Researcher: The target is an ABM domain-containing protein from Actinomycetes, and the binder is a nanobody. What site does it face?

Target sequence: MSVQIVRFRTSPEQATAVAEQIRAVFSAVRATAPQGMHYTALRETDQPVFTPILELSDGAENPLPSIPSAAAFRDWLPSRTGDYPVPRSCTIVGRYSA

Starting nanobody: EVQLVESGGGVVQPGRSLRLSCAASGFTFSSYIMHWVRQAPGKGLEWIGNIFGSGFTIYNPSLKSLVTISRDDSTNTLYLQMNSLRAEDTAIYYCARGDFWSWGHIEDLKYWGKGTLVTVSS

Predicted structure:
């Protein structure tokens, strides 16, 4: 299991457009139905700060590069962030699901 | 398997231009951000820049006026054009592929070529 997390901030004026593009990416991910993937994108409630979280099963290939809307969003995003996003690899230290 | 093979290095006189190539295989090249990095003798790694699948580029500000990165997705080839070469541009030049989000941090680059040596010497 691998986990990668990215955190980035947009201008308040761009936040709605960014959220809409993220929703479009998730629609394409659902239509593609990749295996071995858990994918979540968060926005902080009161700030234009977004946190995509990607979990892949061991041996699973990251499907996002092969999903056209995901690659397009990644390429569209650099002109709309105030910071240069830094992906971070994480280890799961705990998880609970009810 | 991901493979990256650089070529085009050699000895070149100061003031000349040189174009390096990187042949990529084992992945969908057009879907990944590709990077150039160099290492001068006795120095650390220096990130040169990247290029997105869309053709958008980000450069190390200290090198921006000296280099141009391009790609040809029909031949799975990444290019580095270097102009007005100086002795301090002597280095091993690497192409690298990061993950989906690897925009410019060397520590995020997972796959590297073996490098091609450029020597700028009279």
């Amino acid at each position: 299991m691998s986990v990668q997390i990215v955190r980035f901030r947009t201008s308040p004026e761009q936040a709605t457009a960014v959220a809409e593009q993220i929703r479009a990416v998730f629609s394409a991910v659902r239509a593609t139905a990749p295996q071995g993937m858990h994918y979540t994108a968060l926005r902080e409630t009161d700030q234009p700060v977004f946190t995509p979280i990607l979990e892949l099963s061991d041996g699973a290939e990251n499907p996002l590069p092969s999903i056209p809307s995901a690659a397009a969003f990644r390429d569209w995003l650099p002109s709309r962030t105030g910071d240069y996003p830094v992906p971070r690899s994480c280890t799961i230290v705990g998880r609970y699901s009810a | 398997e991901v493979q990256l093979v650089e070529s085009g290095g050699g000895v070149v006189q100061p003031g000349r231009s040189l174009r390096l190539s990187c042949a990529a295989s084992g992945f969908t090249f057009s879907s990944y951000i590709m990077h150039w990095v160099r290492q001068a003798p006795g120095k650390g790694l220096e990130w040169i820049g990247n290029i997105f699948g869309s053709g958008f580029t980000i450069y190390n500000p200290s090198l921006k006026s000296l280099v141009t990165i391009s790609r040809d997705d029909s031949t799975n080839t990444l290019y580095l054009q270097m102009n007005s070469l100086r002795a301090e541009d002597t280095a091993i030049y690497y192409c690298a592929r990061g993950d989906f989000w690897s925009w410019g941090h060397i520590e995020d680059l997972k796959y590297w070529g073996k490098g091609t040596l450029v020597t700028v010497s009279s």

Modeller: A helical stretch with neighbouring loops and strands. Every structure and binding outcome here comes from computer prediction, not measurement.

Researcher: How does the mutant S31R+S54N fare?

Modeller: It scores far above the start and becomes the incumbent, the design to build on. In CDR1, R31 keeps serine's hydrogen bonds and also reaches target P68. In CDR2, the N54 side chain hydrogen-bonds to the backbone of target D75. Longer reach may help, but neither substitution can be credited alone.

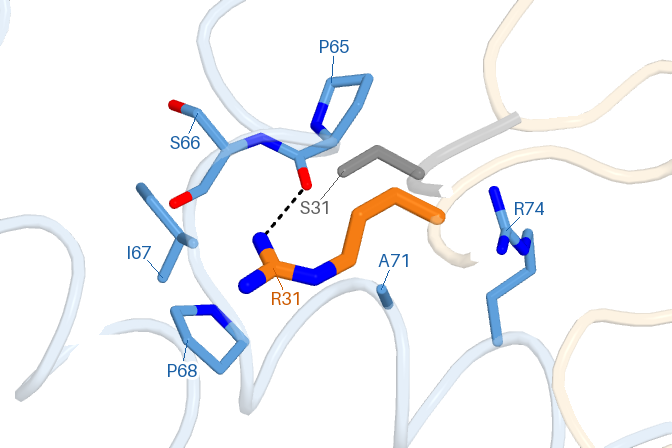
S31R near target P65, P68 and R74, with the old side chain gray, the new one orange and target residues blue. The close-ups each come from a single predicted structure, whose polar contacts are dashed; some don't hold up in repeat predictions, and the text doesn't count them.

Researcher: What about I58Q, in CDR2?

Modeller: A predicted loss. Glutamine still lies against target Y84, but its polar amide probably suits that ring less than isoleucine does. Binder D108 also loses target P87.

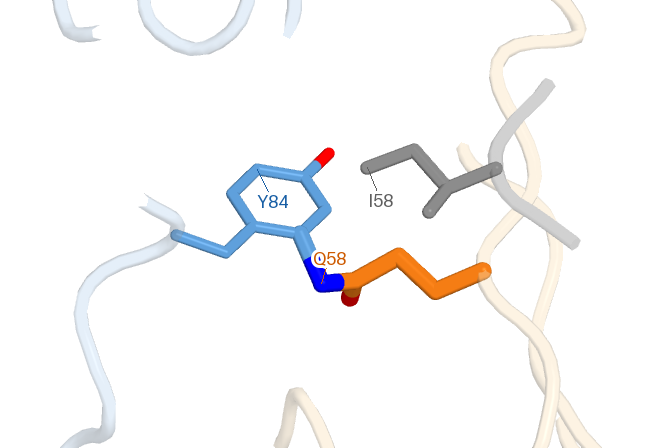
I58Q beside target Y84.

Researcher: And Y32W, in CDR1?

Modeller: It scores below the incumbent. Either ring rests on target P65, so the contacts don't explain the drop.

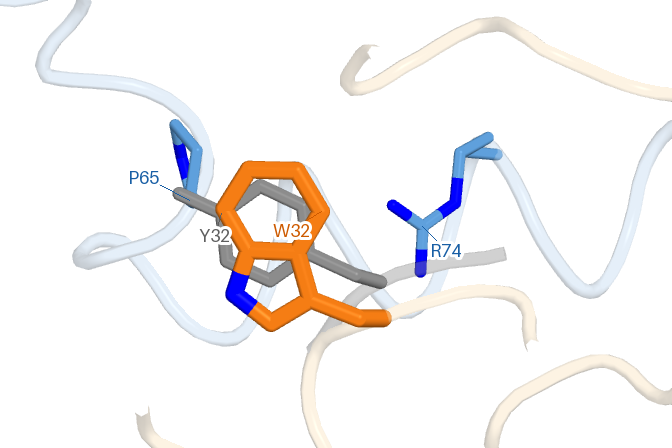
Y32W near target P65 and R74.

Researcher: What does Y32I+D99N do?

Modeller: It is predicted to destabilize the complex greatly. In the incumbent, Y32 meets target P65, while D99 in CDR3 only grazes target Q4. The mutant cannot be placed reliably, and the effects of losing the ring and the charge are inseparable.

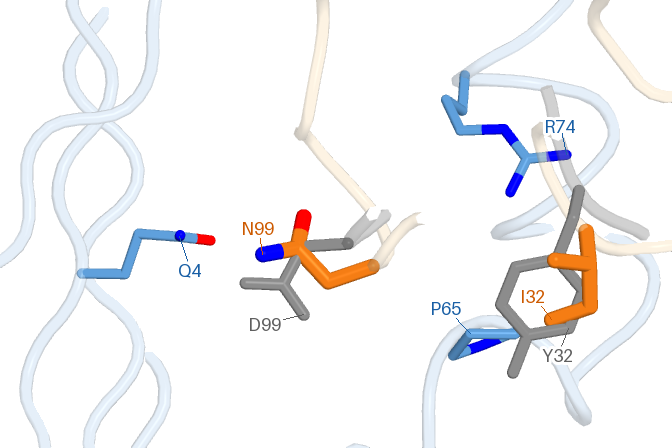
Y32I+D99N near target Q4, P65 and R74.

Researcher: How about F100Y, in CDR3?

Modeller: A predicted gain, and the new incumbent. The ring stays against target L64, P65, A70 and R74, giving up target A71 and a backbone hydrogen bond to R74. Its new hydroxyl bonds to the backbone of target A70, plausibly anchoring it. Elsewhere, binder R97 gains a salt bridge with target E61, and binder W101 trades target R74 for target F8 and P52. These may outweigh losing binder R31's bond to target P65 and binder D108's contact with target P87.

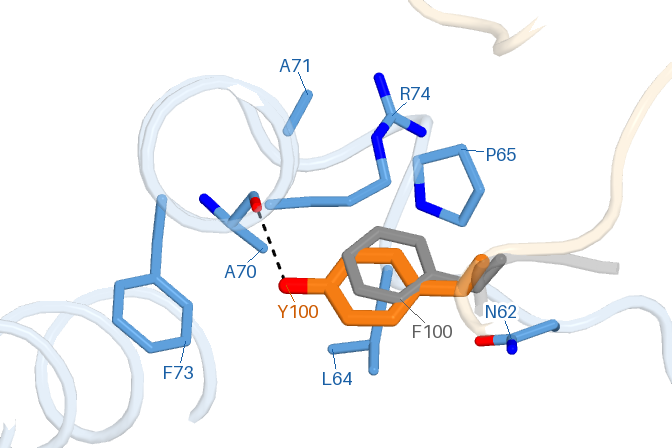
F100Y among target L64, P65, A70 and R74.

Researcher: And H105F, in the same loop?

Modeller: The mutant is much less likely to bind, by the model. Phenylalanine keeps histidine's contact with target V86 and adds target P87, but binder F56 loses target S79 and binder W101 loses target F8. The larger, nonpolar ring may unsettle packing elsewhere.

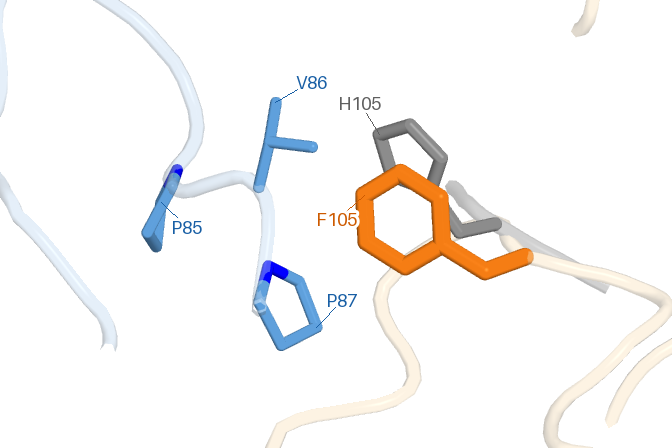
H105F beside target P85, V86 and P87.

Researcher: What happens with Y111R, at the end of CDR3?

Modeller: It scores about level, so the incumbent stays. Tyrosine's hydrogen bond to target E61 goes, and arginine finds no lasting partner despite its complementary charge. That bond appears dispensable.

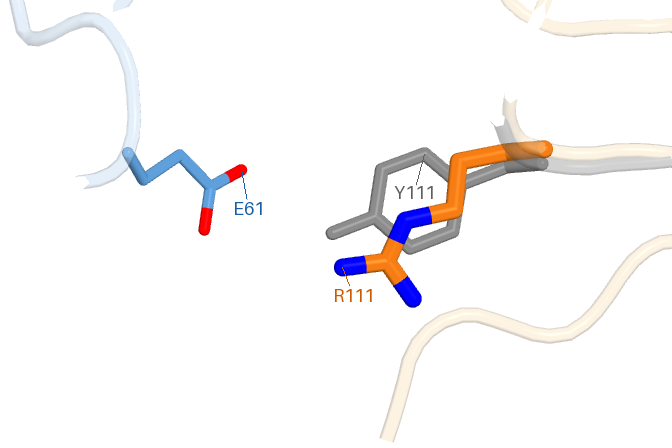
Y111R near target E61.

Researcher: And Y32R?

Modeller: A large predicted loss, with no dependable bound arrangement. A flexible, charged chain is probably a poor replacement for a flat ring against target P65.

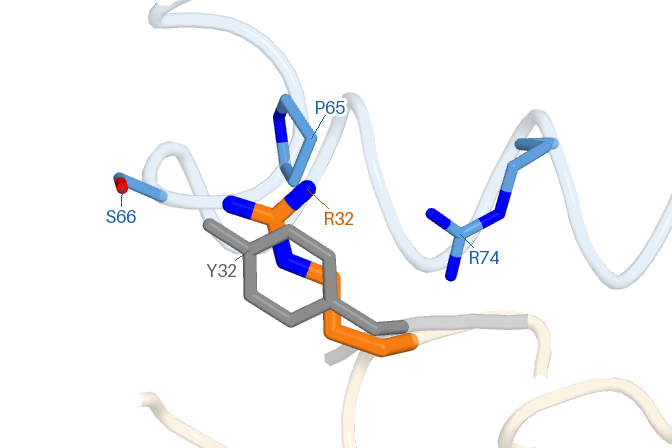
Y32R overlaid on the earlier design's pose, near target P65, S66 and R74.

Researcher: How does Y32H+W103V compare?

Modeller: It scores far below the incumbent. H32 still touches target P65. In CDR3, W103 spans target R74, L77, P78, Y84 and P85, whereas valine reaches only Y84. Binder F52 also slips off target R74 and P78. Losing tryptophan's broad surface is a plausible cause, though histidine may contribute.

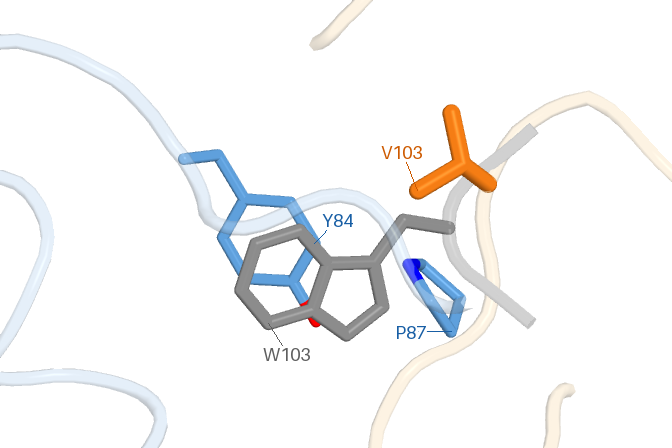
W103V near target Y84 and P87, with the old binder overlaid on the new pose.

Researcher: What about R31S+H105R?

Modeller: By the model, it is less likely to bind. The restored S31 gives up target P68 and bonds to the target backbone at P65 instead of S66. R105 keeps target V86, while binder F52 and W103 lose target R74. Either substitution could be responsible.

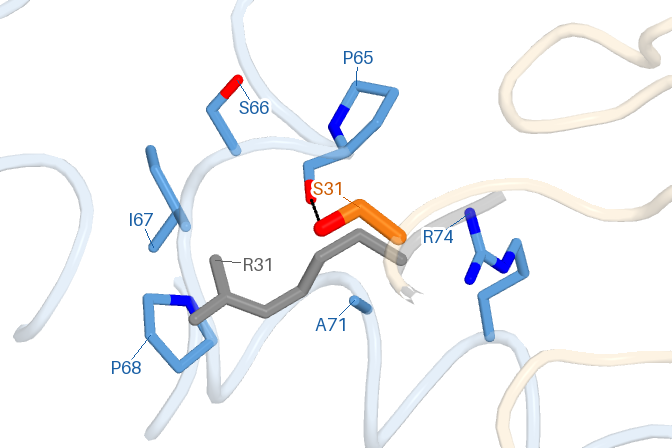
R31S near target P65, S66, P68 and R74.

Researcher: And I33S+F52V, across CDR1 and CDR2?

Modeller: That pair is predicted to destabilize the complex severely. Binder I33 and F52 both lie against target R74, with F52 also covering target D75 and P78. Serine hardly reaches R74, and valine keeps only D75. Together, the smaller side chains probably leave this helix poorly covered.

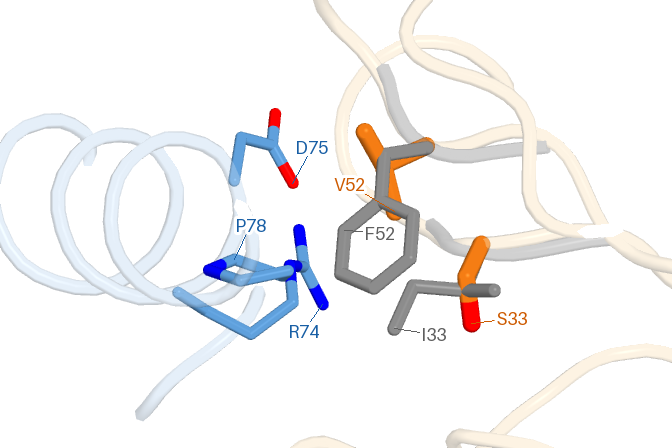
I33S+F52V near target R74, D75 and P78.

Researcher: What does W101L do, in CDR3?

Modeller: It scores far below the incumbent. Tryptophan lies across a nonpolar patch of target V6, F8, P52, L77, P85 and P87. With leucine, no trustworthy pose emerges, suggesting that hydrophobicity without the broad ring is insufficient.

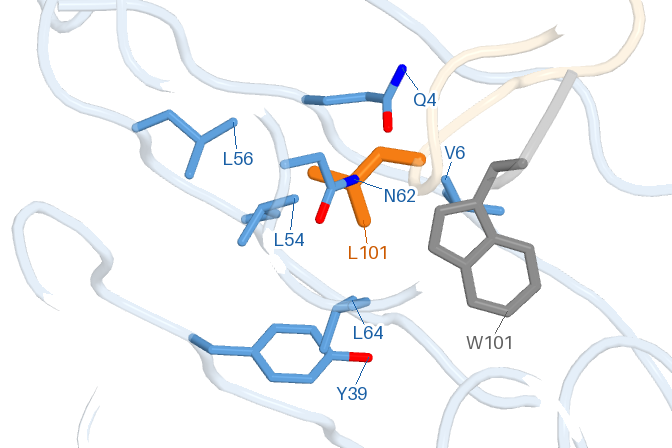
W101L overlaid on the earlier design's pose, near target Q4, V6, Y39 and L64.

Researcher: How about F52K?

Modeller: The predicted loss is large. Lysine replaces the ring covering target R74, D75 and P78, and may bring positive charge too near that arginine. The mutant's placement is too uncertain to check this.

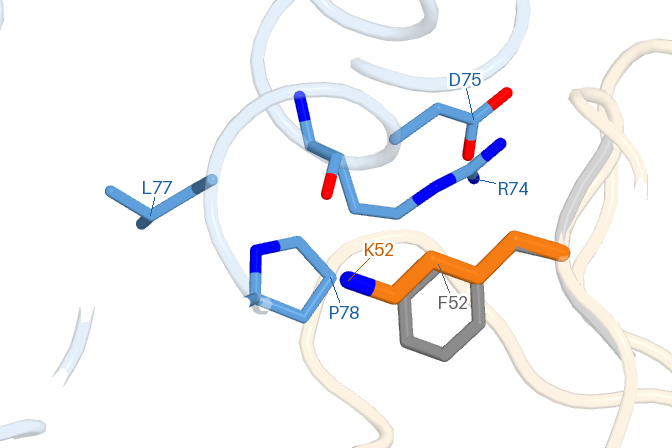
F52K overlaid on the earlier design's pose, near target R74, D75 and P78.

Researcher: And I58M+W101Y?

Modeller: Far less likely to bind, by the model, and without a reliable pose. Methionine is more flexible than the isoleucine on target Y84, and tyrosine is smaller and more polar than the tryptophan on the nonpolar patch. W101L makes the tryptophan's removal suspect, but this pair doesn't isolate it.

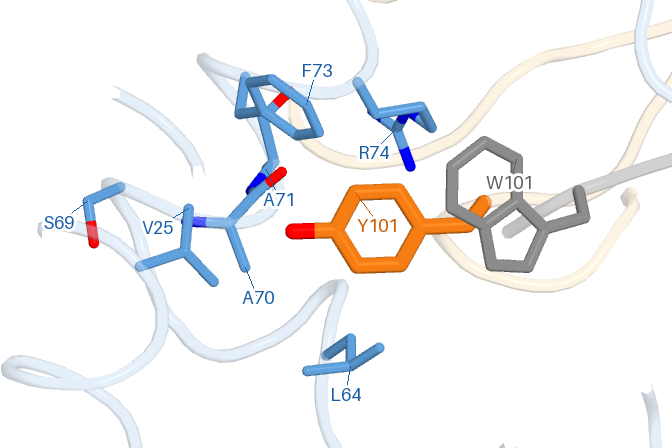
W101Y overlaid on the earlier design's pose, near target L64, A70, F73 and R74.

Researcher: What happens with Y32F+Y100Q?

Modeller: A large predicted loss. Binder position 32 loses its hydroxyl, and position 100 loses the ring that meets target L64, P65, A70 and R74. Either could matter, and there is no credible complex to inspect.

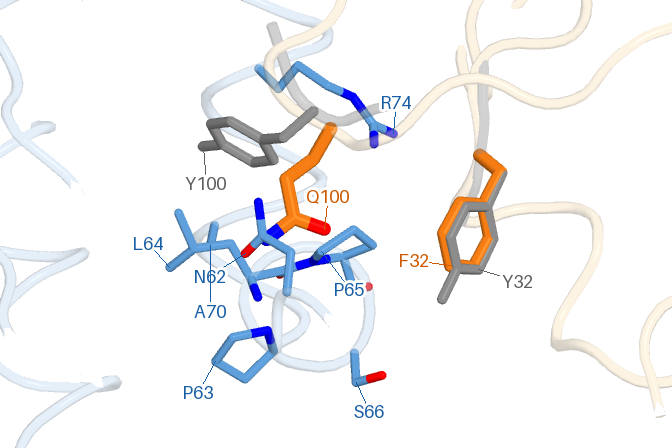
Y32F+Y100Q overlaid on the earlier design's pose, near target L64, P65, A70 and R74.

Researcher: How does F52Y fare?

Modeller: It is essentially a predicted tie, and isn't carried forward. Tyrosine covers target R74, D75 and P78 as phenylalanine does, so the hydroxyl seems tolerated. Other shifts may cancel out: binder D99 gains a hydrogen bond to target N62, for example, while binder W101 loses target F8 and P52.

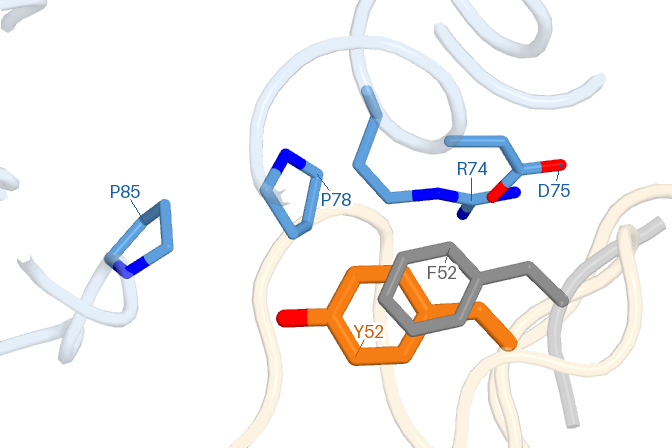
F52Y beside target R74, D75, P78 and P85.

Researcher: And F52R?

Modeller: It is predicted to destabilize the complex sharply. Arginine keeps target D75 and P78 but loses target R74 and forms no salt bridge with D75. Binder N54's backbone bond to D75 also goes. Alongside the lysine and tyrosine mutants, this suggests the position prefers a neutral aromatic ring to a positive charge.

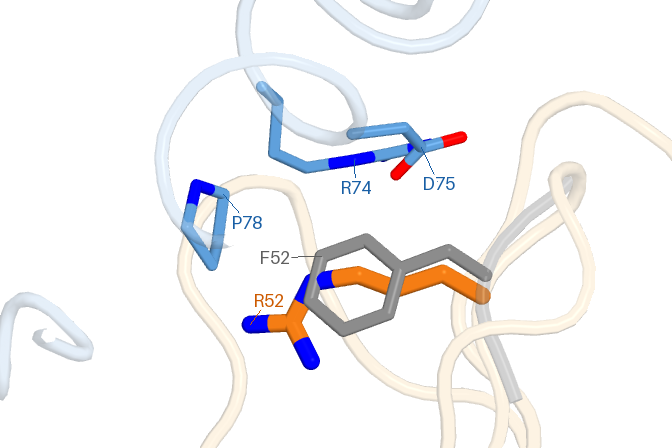
F52R beside target R74, D75 and P78.

Researcher: Which design is best overall?

Modeller: S31R+S54N+F100Y, which scores far above the start and has a confidently predicted interface.

Final sequence: EVQLVESGGGVVQPGRSLRLSCAASGFTFSRYIMHWVRQAPGKGLEWIGNIFGNGFTIYNPSLKSLVTISRDDSTNTLYLQMNSLRAEDTAIYYCARGDYWSWGHIEDLKYWGKGTLVTVSS

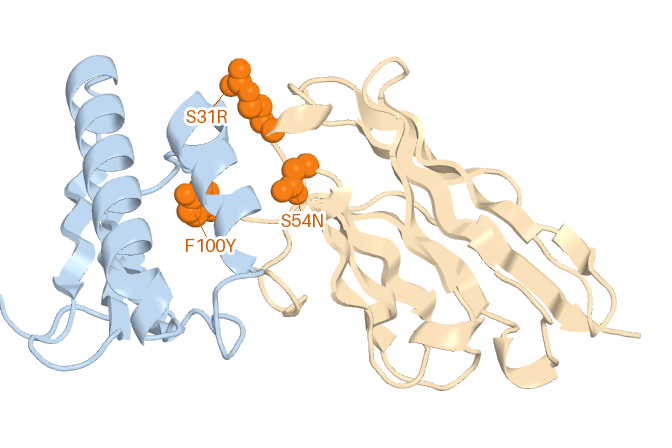
The whole final complex, with the target pale blue, the binder pale orange and side chains that differ from the start as orange spheres.

Researcher: So what does this target want from a binder?

Modeller: The predictions favor broad aromatic coverage: binder W101 on the nonpolar patch, phenylalanine or tyrosine at 52 over target R74 and P78, Y32 on target P65, and Y100 with its hydroxyl on the target backbone. They also favor keeping binder I58 and H105. Binder R31, N54, I33 and W103 look useful, though only paired substitutions support them. The predictions argue against shrinking the central rings, putting positive charge at binder 32 or 52, enlarging the ring at 32 or 105, or placing a polar amide at 58.